Editing a minibinder against a SPOR domain-containing protein

The target was a SPOR domain-containing protein from Thiotrichales, possibly just one domain of it: MKIKNHLIKIISILLMVANHQVMADAILGKIYSDPKYTHPSFRPYDLPFELPTPFTGAESVSFYAIILKSLPKCSLQDSERTKAQAYFPKNKVFYGKTGCTGDYLDDLISYTNVNSDDYDFLAVYAGANLTQAKKLAERVKRLDQFAGYNIRKMQVSYTLP

The starting design was a 90-residue minibinder: MDRKLRSMIEYLKDQREQFLKQGKSEKVLELLDKLLKLLEERGFKGIAEEVKEVIKKAKKYLKESKDEQERAWYNFIIKVSQKILKKAES

Folding the sequences together gives this model.
């Protein structure tokens, strides 16, 4: 009886490794609420499961984000994320500033459905479904500093440099 | 230093750090350190032949290895080295 359980565990581990080596599209939309996950960009540890070590790429499931502001490339200040985070104690506020930060690991990160070539963005994670996102957006609507907000469905990807 | 080069170096350093937490293979570490040394000293240019040798060694060690975690690291080294090679040849 224990032999079947070991085989099941071994097969599960092999499938996870094979997924990361062949199909680098497994990803999550973990809601940031733990101090461990305070990095201003999405990182592999923001996923609902740990990626295998090593990994060469990953892609999140689709999630909704509310874009709080968009600014010309490399003009978004880090302090803007910190100030915005105070308004959203239960949701990760994150930025897309690829090529603009002192953290070169941020260059591995890309986001779908944004113009990363021309703009930085600041966003709040709005959950896995649109109803949830619209509910959070009603709160954002009442914040004058984010008047230009919009809801976007996106994925985050990690790729080799 | 070119930003893409710096990003690759920092990525490999991060993965090497993760390897040291779980792995003890001198062969894996040899190949990771060879890649890092090449990139840190010479960048992407002029390293194509040495990177090809890293790939060849990694494939050989992969065939010889029976440890699944060690095999995963050789596959990682092959894939990353192929990306480095493409940049070195472009």
């Amino acid at each position: 009886m224990k032999i079947k359980n070991h085989l099941i565990k071994i097969i599960s581990i092999l499938l996870m490794v094979a997924n990361h080596q062949v199909m680098a599209d497994a990803i999550l939309g973990k809601i940031y609420s733990d101090p461990k996950y305070t990095h201003p960009s999405f990182r592999p540890y923001d996923l609902p499961f740990e990626l295998p070590t090593p990994f060469t790429g990953a892609e999140s499931v689709s999630f909704y984000a509310i874009i709080l502001k968009s600014l010309p490339k490399c003009s978004l200040q880090d302090s803007e994320r910190t100030k915005a985070q105070a308004y959203f104690p239960k949701n990760k506020v994150f930025y897309g500033k690829t090529g603009c930060t002192g953290d070169y690991l941020d260059d591995l990160i890309s986001y779908t459905n944004v113009n990363s070539d021309d703009y930085d963005f600041l966003a709040v994670y709005a959950g896995a479904n649109l109803t949830q996102a619209k509910k959070l957006a009603e709160r954002v609507k009442r914040l004058d500093q984010f008047a230009g907000y919009n809801i976007r469905k996106m994925q985050v990807s990690y790729t080799l440099p | 230093m070119d930003r893409k080069l710096r990003s690759m170096i920092e990525y490999l350093k991060d993965q090497r750090e993760q390897f040291l937490k779980q792995g003890k293979s001198e062969k894996v570490l040899e190949l990771l350190d060879k890649l890092l040394k090449l990139l840190e000293e010479r960048g992407f240019k002029g390293i194509a032949e040495e990177v090809k040798e890293v790939i060849k060694k990694a494939k050989k060690y992969l065939k010889e290895s029976k440890d699944e975690q060690e095999r995963a690291w050789y596959n990682f080294i092959i894939k990353v080295s192929q990306k480095i090679l493409k940049k070195a040849e472009s």

The site had three main parts: a target loop from Thr53 to Thr56, a helical patch carrying Tyr104, Asp107 and Leu108, and the chain's end at Leu160 and Pro161. The binder met them with its first and fourth helices. All the structures and binding changes here came from computation, with nothing measured. Each trial edited the best binder so far, which I'll call the parent sequence.

The first trial changed tyrosine 11 to isoleucine and lysine 83 to serine, and the model rated the result less likely to bind. Tyr11, on the first helix, had hydrogen-bonded to the target's Phe55 backbone and rested against Leu108 and Leu160. Lys83, on the fourth, had also leaned on target Leu160. Isoleucine's side chain cannot hydrogen-bond and serine is short, so either edit could have hurt. The variant could not be placed reliably.

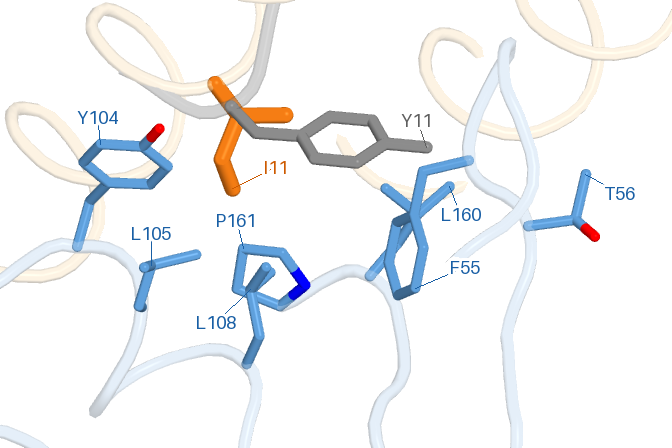
Tyrosine 11 to isoleucine near target Phe55, Leu108 and Leu160, with the old side chain gray, the new one orange and target residues blue. In every panel, a dashed line is a polar contact in that particular model; the text counts only contacts that most of the models share.

Next came glutamate 10 to isoleucine, tyrosine 11 to glutamine and alanine 72 to phenylalanine, making binding far less likely by the model. Glu10 had lain against target Tyr104, while Ala72 had only grazed Pro54. Glutamine can hydrogen-bond but lacks a ring to set against the target's leucines. With no dependable pose, that remained only one possible cause.

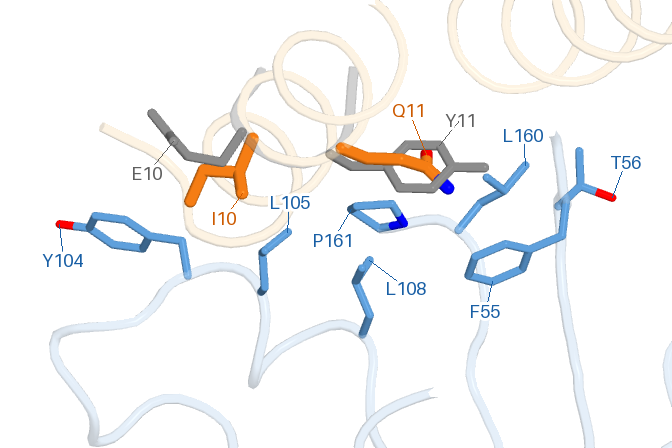
Tyrosine 11 to glutamine and glutamate 10 to isoleucine, overlaid on the earlier pose near target Phe55, Tyr104 and Leu108.

With phenylalanine 76 to lysine and lysine 79 to arginine, the binder was predicted to be much less likely to bind. Phe76 had covered target Pro54, Phe55 and Thr56, and Lys79 had hydrogen-bonded to Thr56. No clear complex emerged. Arginine kept the charge at 79, so I would suspect the exchange of a flat, nonpolar ring for a flexible, charged chain at 76.

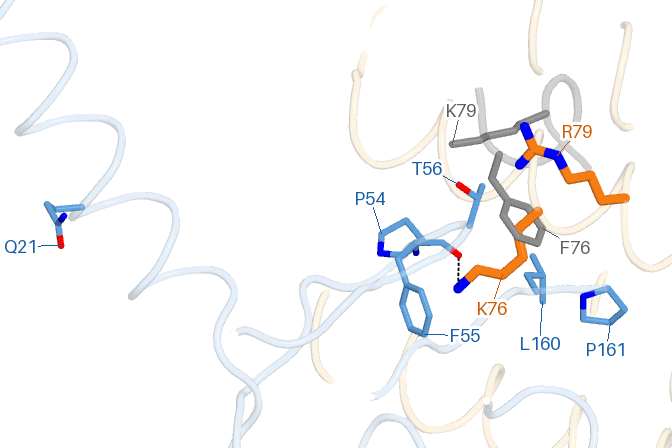
Phenylalanine 76 to lysine and lysine 79 to arginine, beside target Pro54, Phe55 and Thr56.

Trial four combined tyrosine 11 to histidine, alanine 72 to glutamine and phenylalanine 76 to histidine. The modelled likelihood of binding fell sharply. All three positions had faced the target loop around Pro54 and Phe55, and both large aromatics became smaller, more polar rings. The pose was too uncertain to tell which edit mattered.

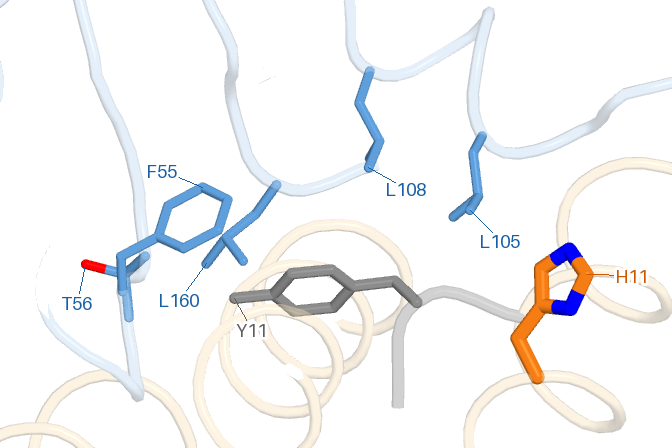
Tyrosine 11 to histidine, superimposed on the earlier pose with target Phe55, Leu108 and Leu160.

Arginine 6 to phenylalanine, tryptophan 73 to tyrosine and lysine 83 to methionine together gave a binder the model found far less likely to bind. These residues had rested, respectively, on target Tyr104, on Thr53 and Pro54, and on Leu160. The replacements could all pack in principle, but two positive charges and tryptophan's broad face were gone, and no trustworthy placement was found.

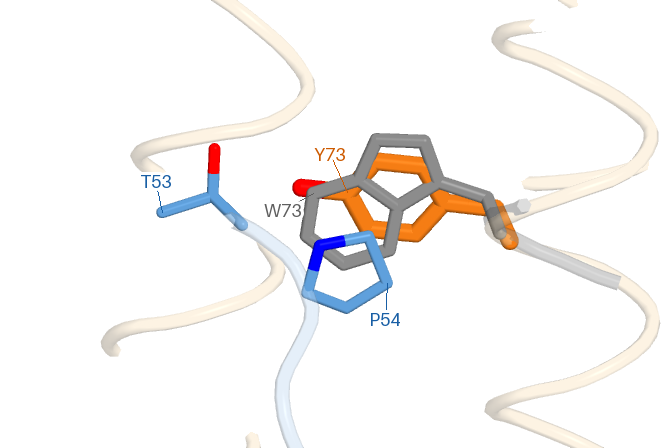
Tryptophan 73 to tyrosine, next to target Thr53 and Pro54.

Trial six, glutamine 69 to leucine with tryptophan 73 to phenylalanine, was less likely to bind in the prediction. Leu69 gave up glutamine's hydrogen bond to the target's Thr53 backbone. Phe73 still lay on Pro54 but no longer reached Thr53. The binder's Gln15 picked up packing on Pro54, apparently too little to make up for the reduced hold on Thr53.

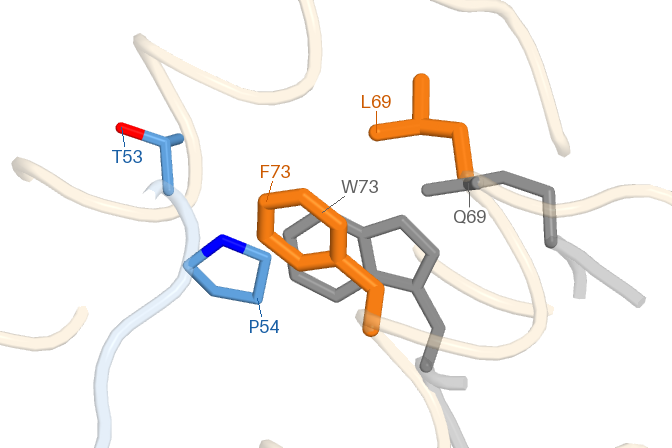
Tryptophan 73 to phenylalanine and glutamine 69 to leucine, with target Thr53 and Pro54.

After methionine 8 to asparagine and glutamine 15 to glutamate, binding was computed to be far less likely. Met8 had offered a nonpolar surface to target Pro161, and Gln15 had just brushed the Thr53 to Phe55 stretch. A short polar residue and a new negative charge may have suited those surfaces poorly, though there was no reliable pose to check.

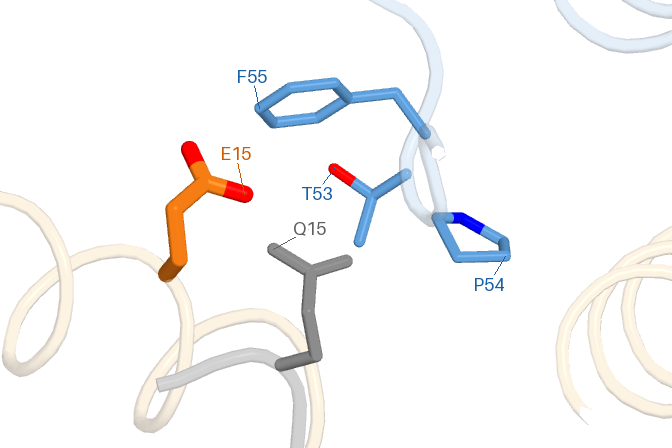
Glutamine 15 to glutamate, set onto the earlier pose by target Thr53, Pro54 and Phe55.

Trial eight brought arginine 3 to glutamate, glutamate 10 to tryptophan and lysine 87 to tyrosine, and was much less likely to bind by the model. Arg3 had formed a salt bridge with target Asp107, which a glutamate would be expected to repel. The edits also replaced Glu10 against target Tyr104, and Lys87, which had hydrogen-bonded to the Pro161 backbone. The binder's position was left unresolved.

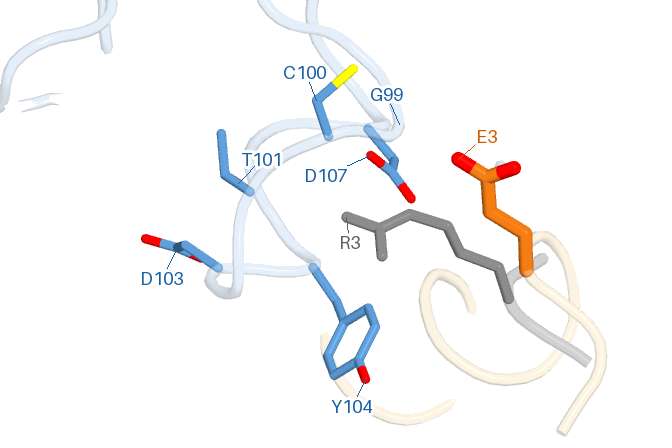
Arginine 3 to glutamate, overlaid on the earlier pose near target Tyr104 and Asp107.

Arginine 3 to glutamate returned, now with lysine 4 to leucine, and the model judged this pair far less likely to bind. Again no pose was convincing. Lys4 had hardly touched target Pro161, so the charge reversal facing Asp107 was the stronger suspect, although it was never tested alone.

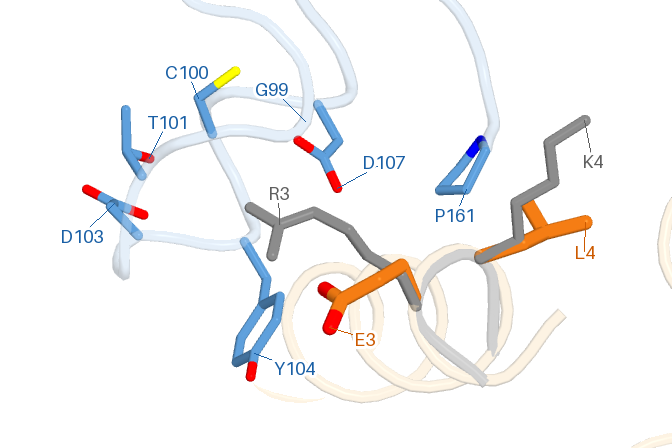
Arginine 3 to glutamate and lysine 4 to leucine, placed on the earlier pose with target Asp107 and Pro161.

Trial ten tried arginine 3 to tyrosine and alanine 72 to methionine, which made predicted binding less likely. Tyr3 still lay against target Asp107, but the salt bridge and the packing on Tyr104 were lost. Met72 skimmed Pro54 just as alanine had. Bulk at position 3 seemed a poor substitute for positive charge.

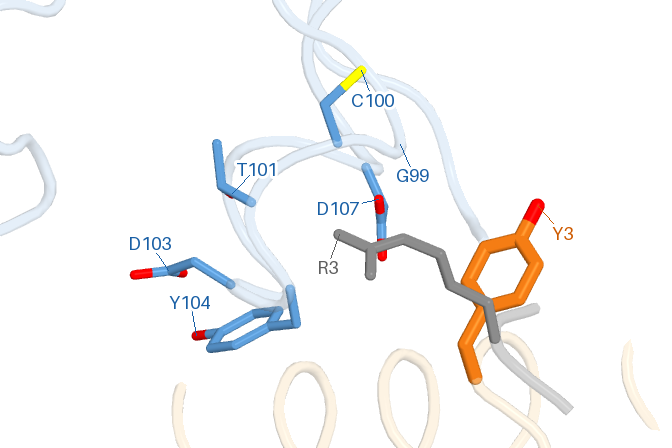
Arginine 3 to tyrosine, beside target Tyr104 and Asp107.

Then came tyrosine 11 to histidine with glutamine 69 to glutamate, and by the model this binder was more likely to bind. His11 kept the hydrogen bond to the target's Phe55 backbone and the packing on Leu160. It left Leu108, but settled against Phe55 and Tyr158 and hydrogen-bonded to Tyr158 as well. A compact ring with two polar nitrogens plausibly suited that junction. Glu69 lost the bond to target Thr53 and found no steady partner.

Nearby, the binder's Gln15 gained a hydrogen bond to the Phe55 backbone, Ser7 traded target Pro161 for Leu108, and Lys4 came to rest on Pro161. Arg3 lost its packing on Asp107 while keeping the salt bridge, and Val80 left Leu160. The contacts pointed to histidine, without isolating it, and suggested that trial four had suffered from its other edits. This became the parent sequence.

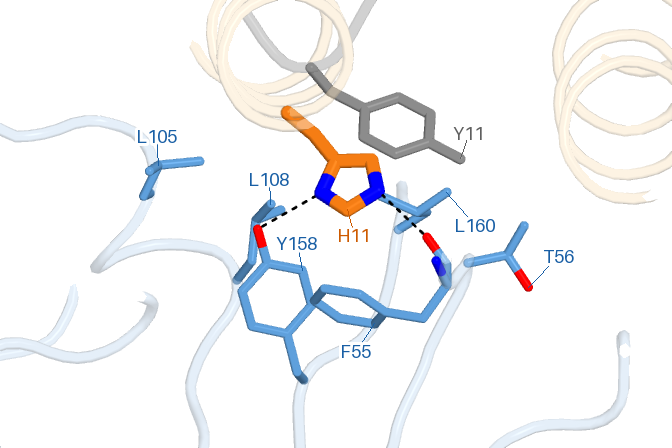
Tyrosine 11 to histidine, among target Phe55, Tyr158 and Leu160.

On that parent, glutamine 22 to threonine and alanine 72 to leucine made binding far less likely in the model. The old residues had only skirted target Thr53 and Pro54, respectively, and neither replacement held a steady contact. The binder adopted a different pose, which such light contacts did not explain.

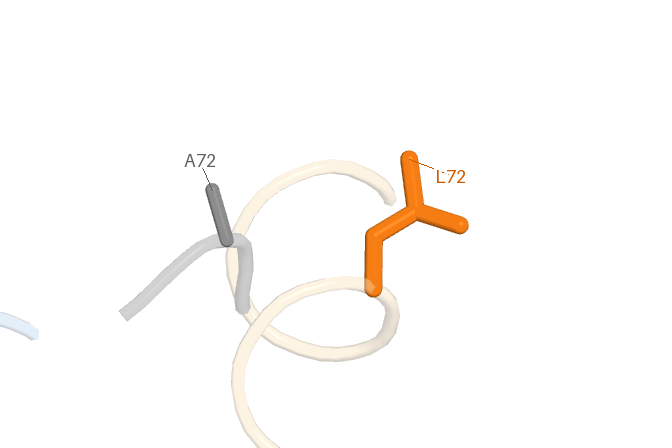
Alanine 72 to leucine, with the old binder laid onto the new pose and no target residue near enough to draw.

Histidine 11 to isoleucine and lysine 87 to isoleucine produced a variant predicted to be much less likely to bind. Ile11 packed widely, against target Tyr104, Leu108, Leu160 and Pro161, but the hydrogen bonds to Phe55 and Tyr158 disappeared. Ile87 lost touch with Pro161, while the binder's Ser7 left Leu108 and its Met8 left Leu160. Nonpolar packing at 11 seemingly could not replace the polar links.

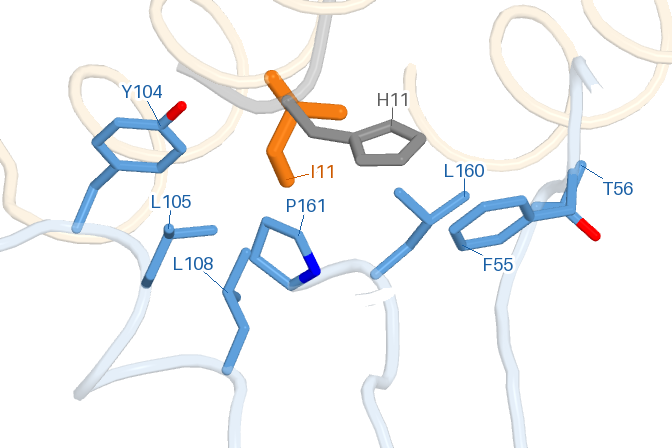
Histidine 11 to isoleucine, with target Phe55, Tyr104, Leu108, Leu160 and Pro161.

Trial fourteen joined arginine 3 to tyrosine, tryptophan 73 to serine and lysine 79 to alanine. Binding became far less likely by the model. In the parent, Arg3 had paired with target Asp107, packed on Tyr104 and hydrogen-bonded to the Thr101 backbone. Trp73 and Lys79 had covered parts of the Thr53 to Thr56 loop. Both helices probably lost support, and no credible pose remained.

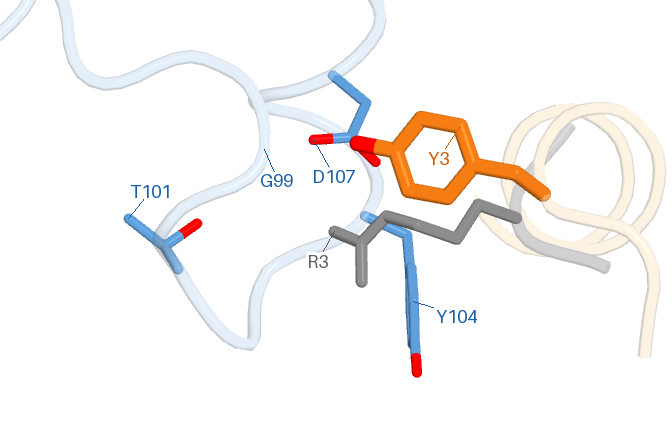
Arginine 3 to tyrosine, superimposed on the earlier pose near target Thr101, Tyr104 and Asp107.

For lysine 4 to tryptophan and alanine 72 to aspartate, the prediction was far less likely to bind. The pose shifted. Position 4 left target Pro161 for Tyr104, with a backbone hydrogen bond to Gly102, and Asp72 pressed on Pro54. The binder's Arg3 swapped target Asp107 for Asp78, and its Ser7 exchanged Tyr104 and Leu108 for hydrogen bonds to Asp103 and the Leu105 backbone. The bulky ring may have pulled the first helix away from a better arrangement.

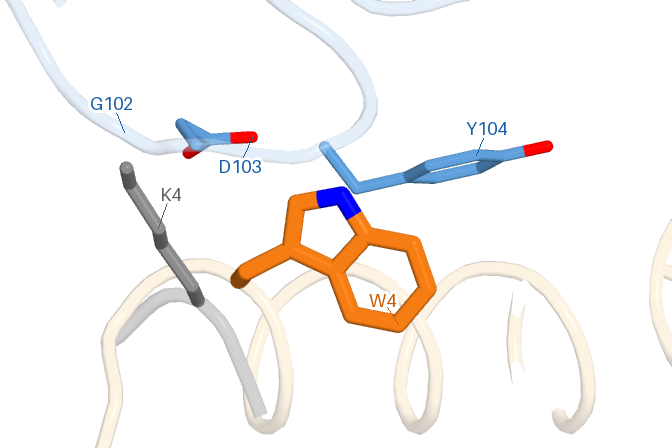
Lysine 4 to tryptophan near target Gly102, Asp103 and Tyr104, with the old binder laid onto the new pose.

Phenylalanine 19 to alanine, alanine 72 to lysine and phenylalanine 76 to tyrosine together made the binder more likely to bind, according to the model. Position 19 had no steady target contact before or after, and Lys72 only grazed Pro54. Tyr76 kept an aromatic ring over target Pro54, Phe55 and Thr56. These unchanged contacts did not explain the gain, and no single edit could be credited. All three passed into the parent sequence.

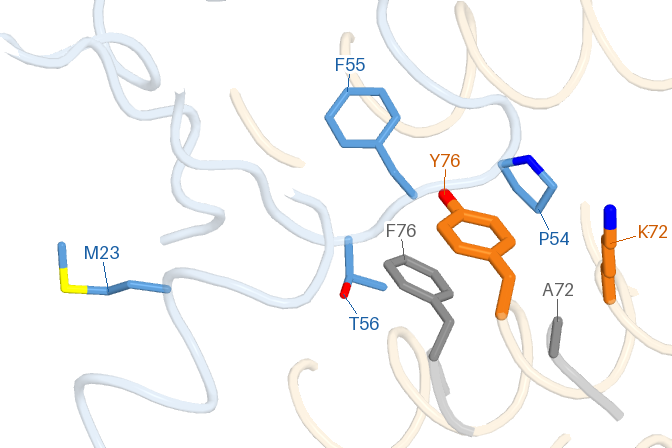
Phenylalanine 76 to tyrosine and alanine 72 to lysine, beside target Pro54, Phe55 and Thr56.

Glutamine 15 to valine with lysine 87 to alanine was far less likely to bind, by the model. Valine could not keep glutamine's hydrogen bond to the target's Phe55 backbone and merely brushed Pro54, while Ala87 fell short of Pro161. The binder's His11 also lost its bond to Phe55, and its Met8 left Leu160, suggesting that these contacts supported one another.

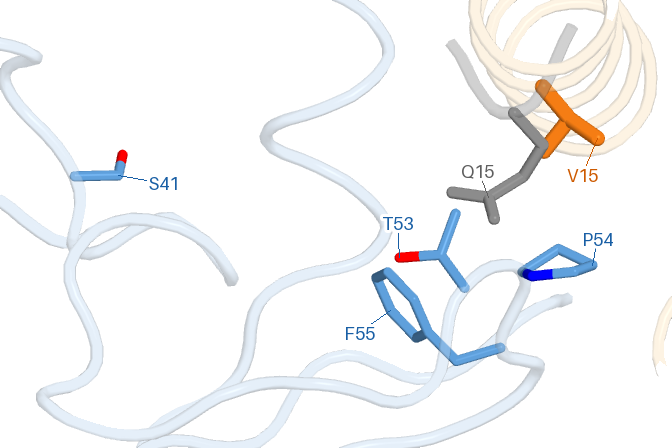
Glutamine 15 to valine, next to target Thr53, Pro54 and Phe55.

Trial eighteen made arginine 3 to threonine, tryptophan 73 to isoleucine and lysine 83 to methionine, and modelled binding was much less likely. The edits removed the charge facing target Asp107 and the ring over Thr53 and Pro54, and altered the side chain on Leu160. With all three parts of the site affected and no reliable pose, the blame could not be divided.

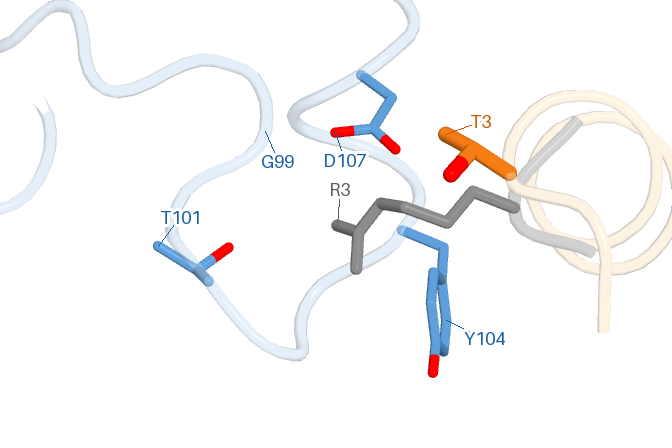
Arginine 3 to threonine, overlaid on the earlier pose with target Thr101, Tyr104 and Asp107.

The best design overall was therefore the one from trial sixteen: MDRKLRSMIEHLKDQREQALKQGKSEKVLELLDKLLKLLEERGFKGIAEEVKEVIKKAKKYLKESKDEEERKWYNYIIKVSQKILKKAES

It carried His11, Ala19, Glu69, Lys72 and Tyr76. The model placed it confidently and rated it far more likely to bind than the starting design.

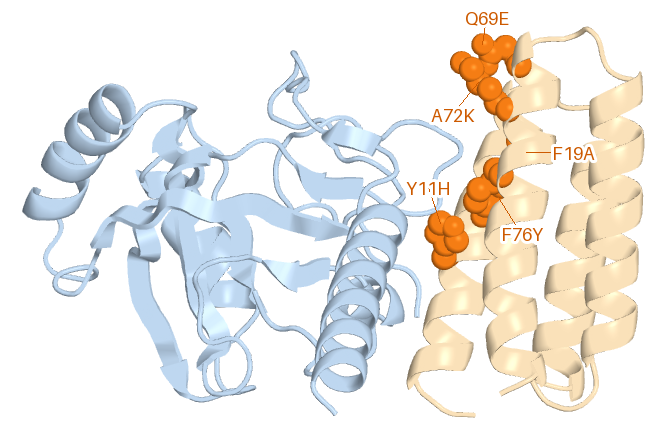
The whole final complex, with the target pale blue, the binder pale orange and the side chains that differ from the start as orange spheres.

So what did this target want? Since edits always came in groups, the lessons were inferences. On the binder's first helix, the predictions favored arginine at 3 to pair with target Asp107, a small polar serine at 7 against Tyr104 and Leu108, and nonpolar Met8 against Leu160 and Pro161. They favored histidine at 11, linking the target's Phe55 backbone to Tyr158, with glutamine at 15 bonding to that same backbone.

On the fourth helix, they favored broad aromatic faces over the target loop around Pro54, with tryptophan at 73 and tyrosine or phenylalanine at 76. Long lysines at 83 and 87 reached target Leu160 and Pro161, while the hydrogen bond from position 69 appeared dispensable. The things to avoid, by these predictions, were removing or reversing the charge at 3, aliphatic residues at 11 or 15, smaller side chains at 73, lysine or histidine at 76, and added contacts that came at the price of shifting the pose.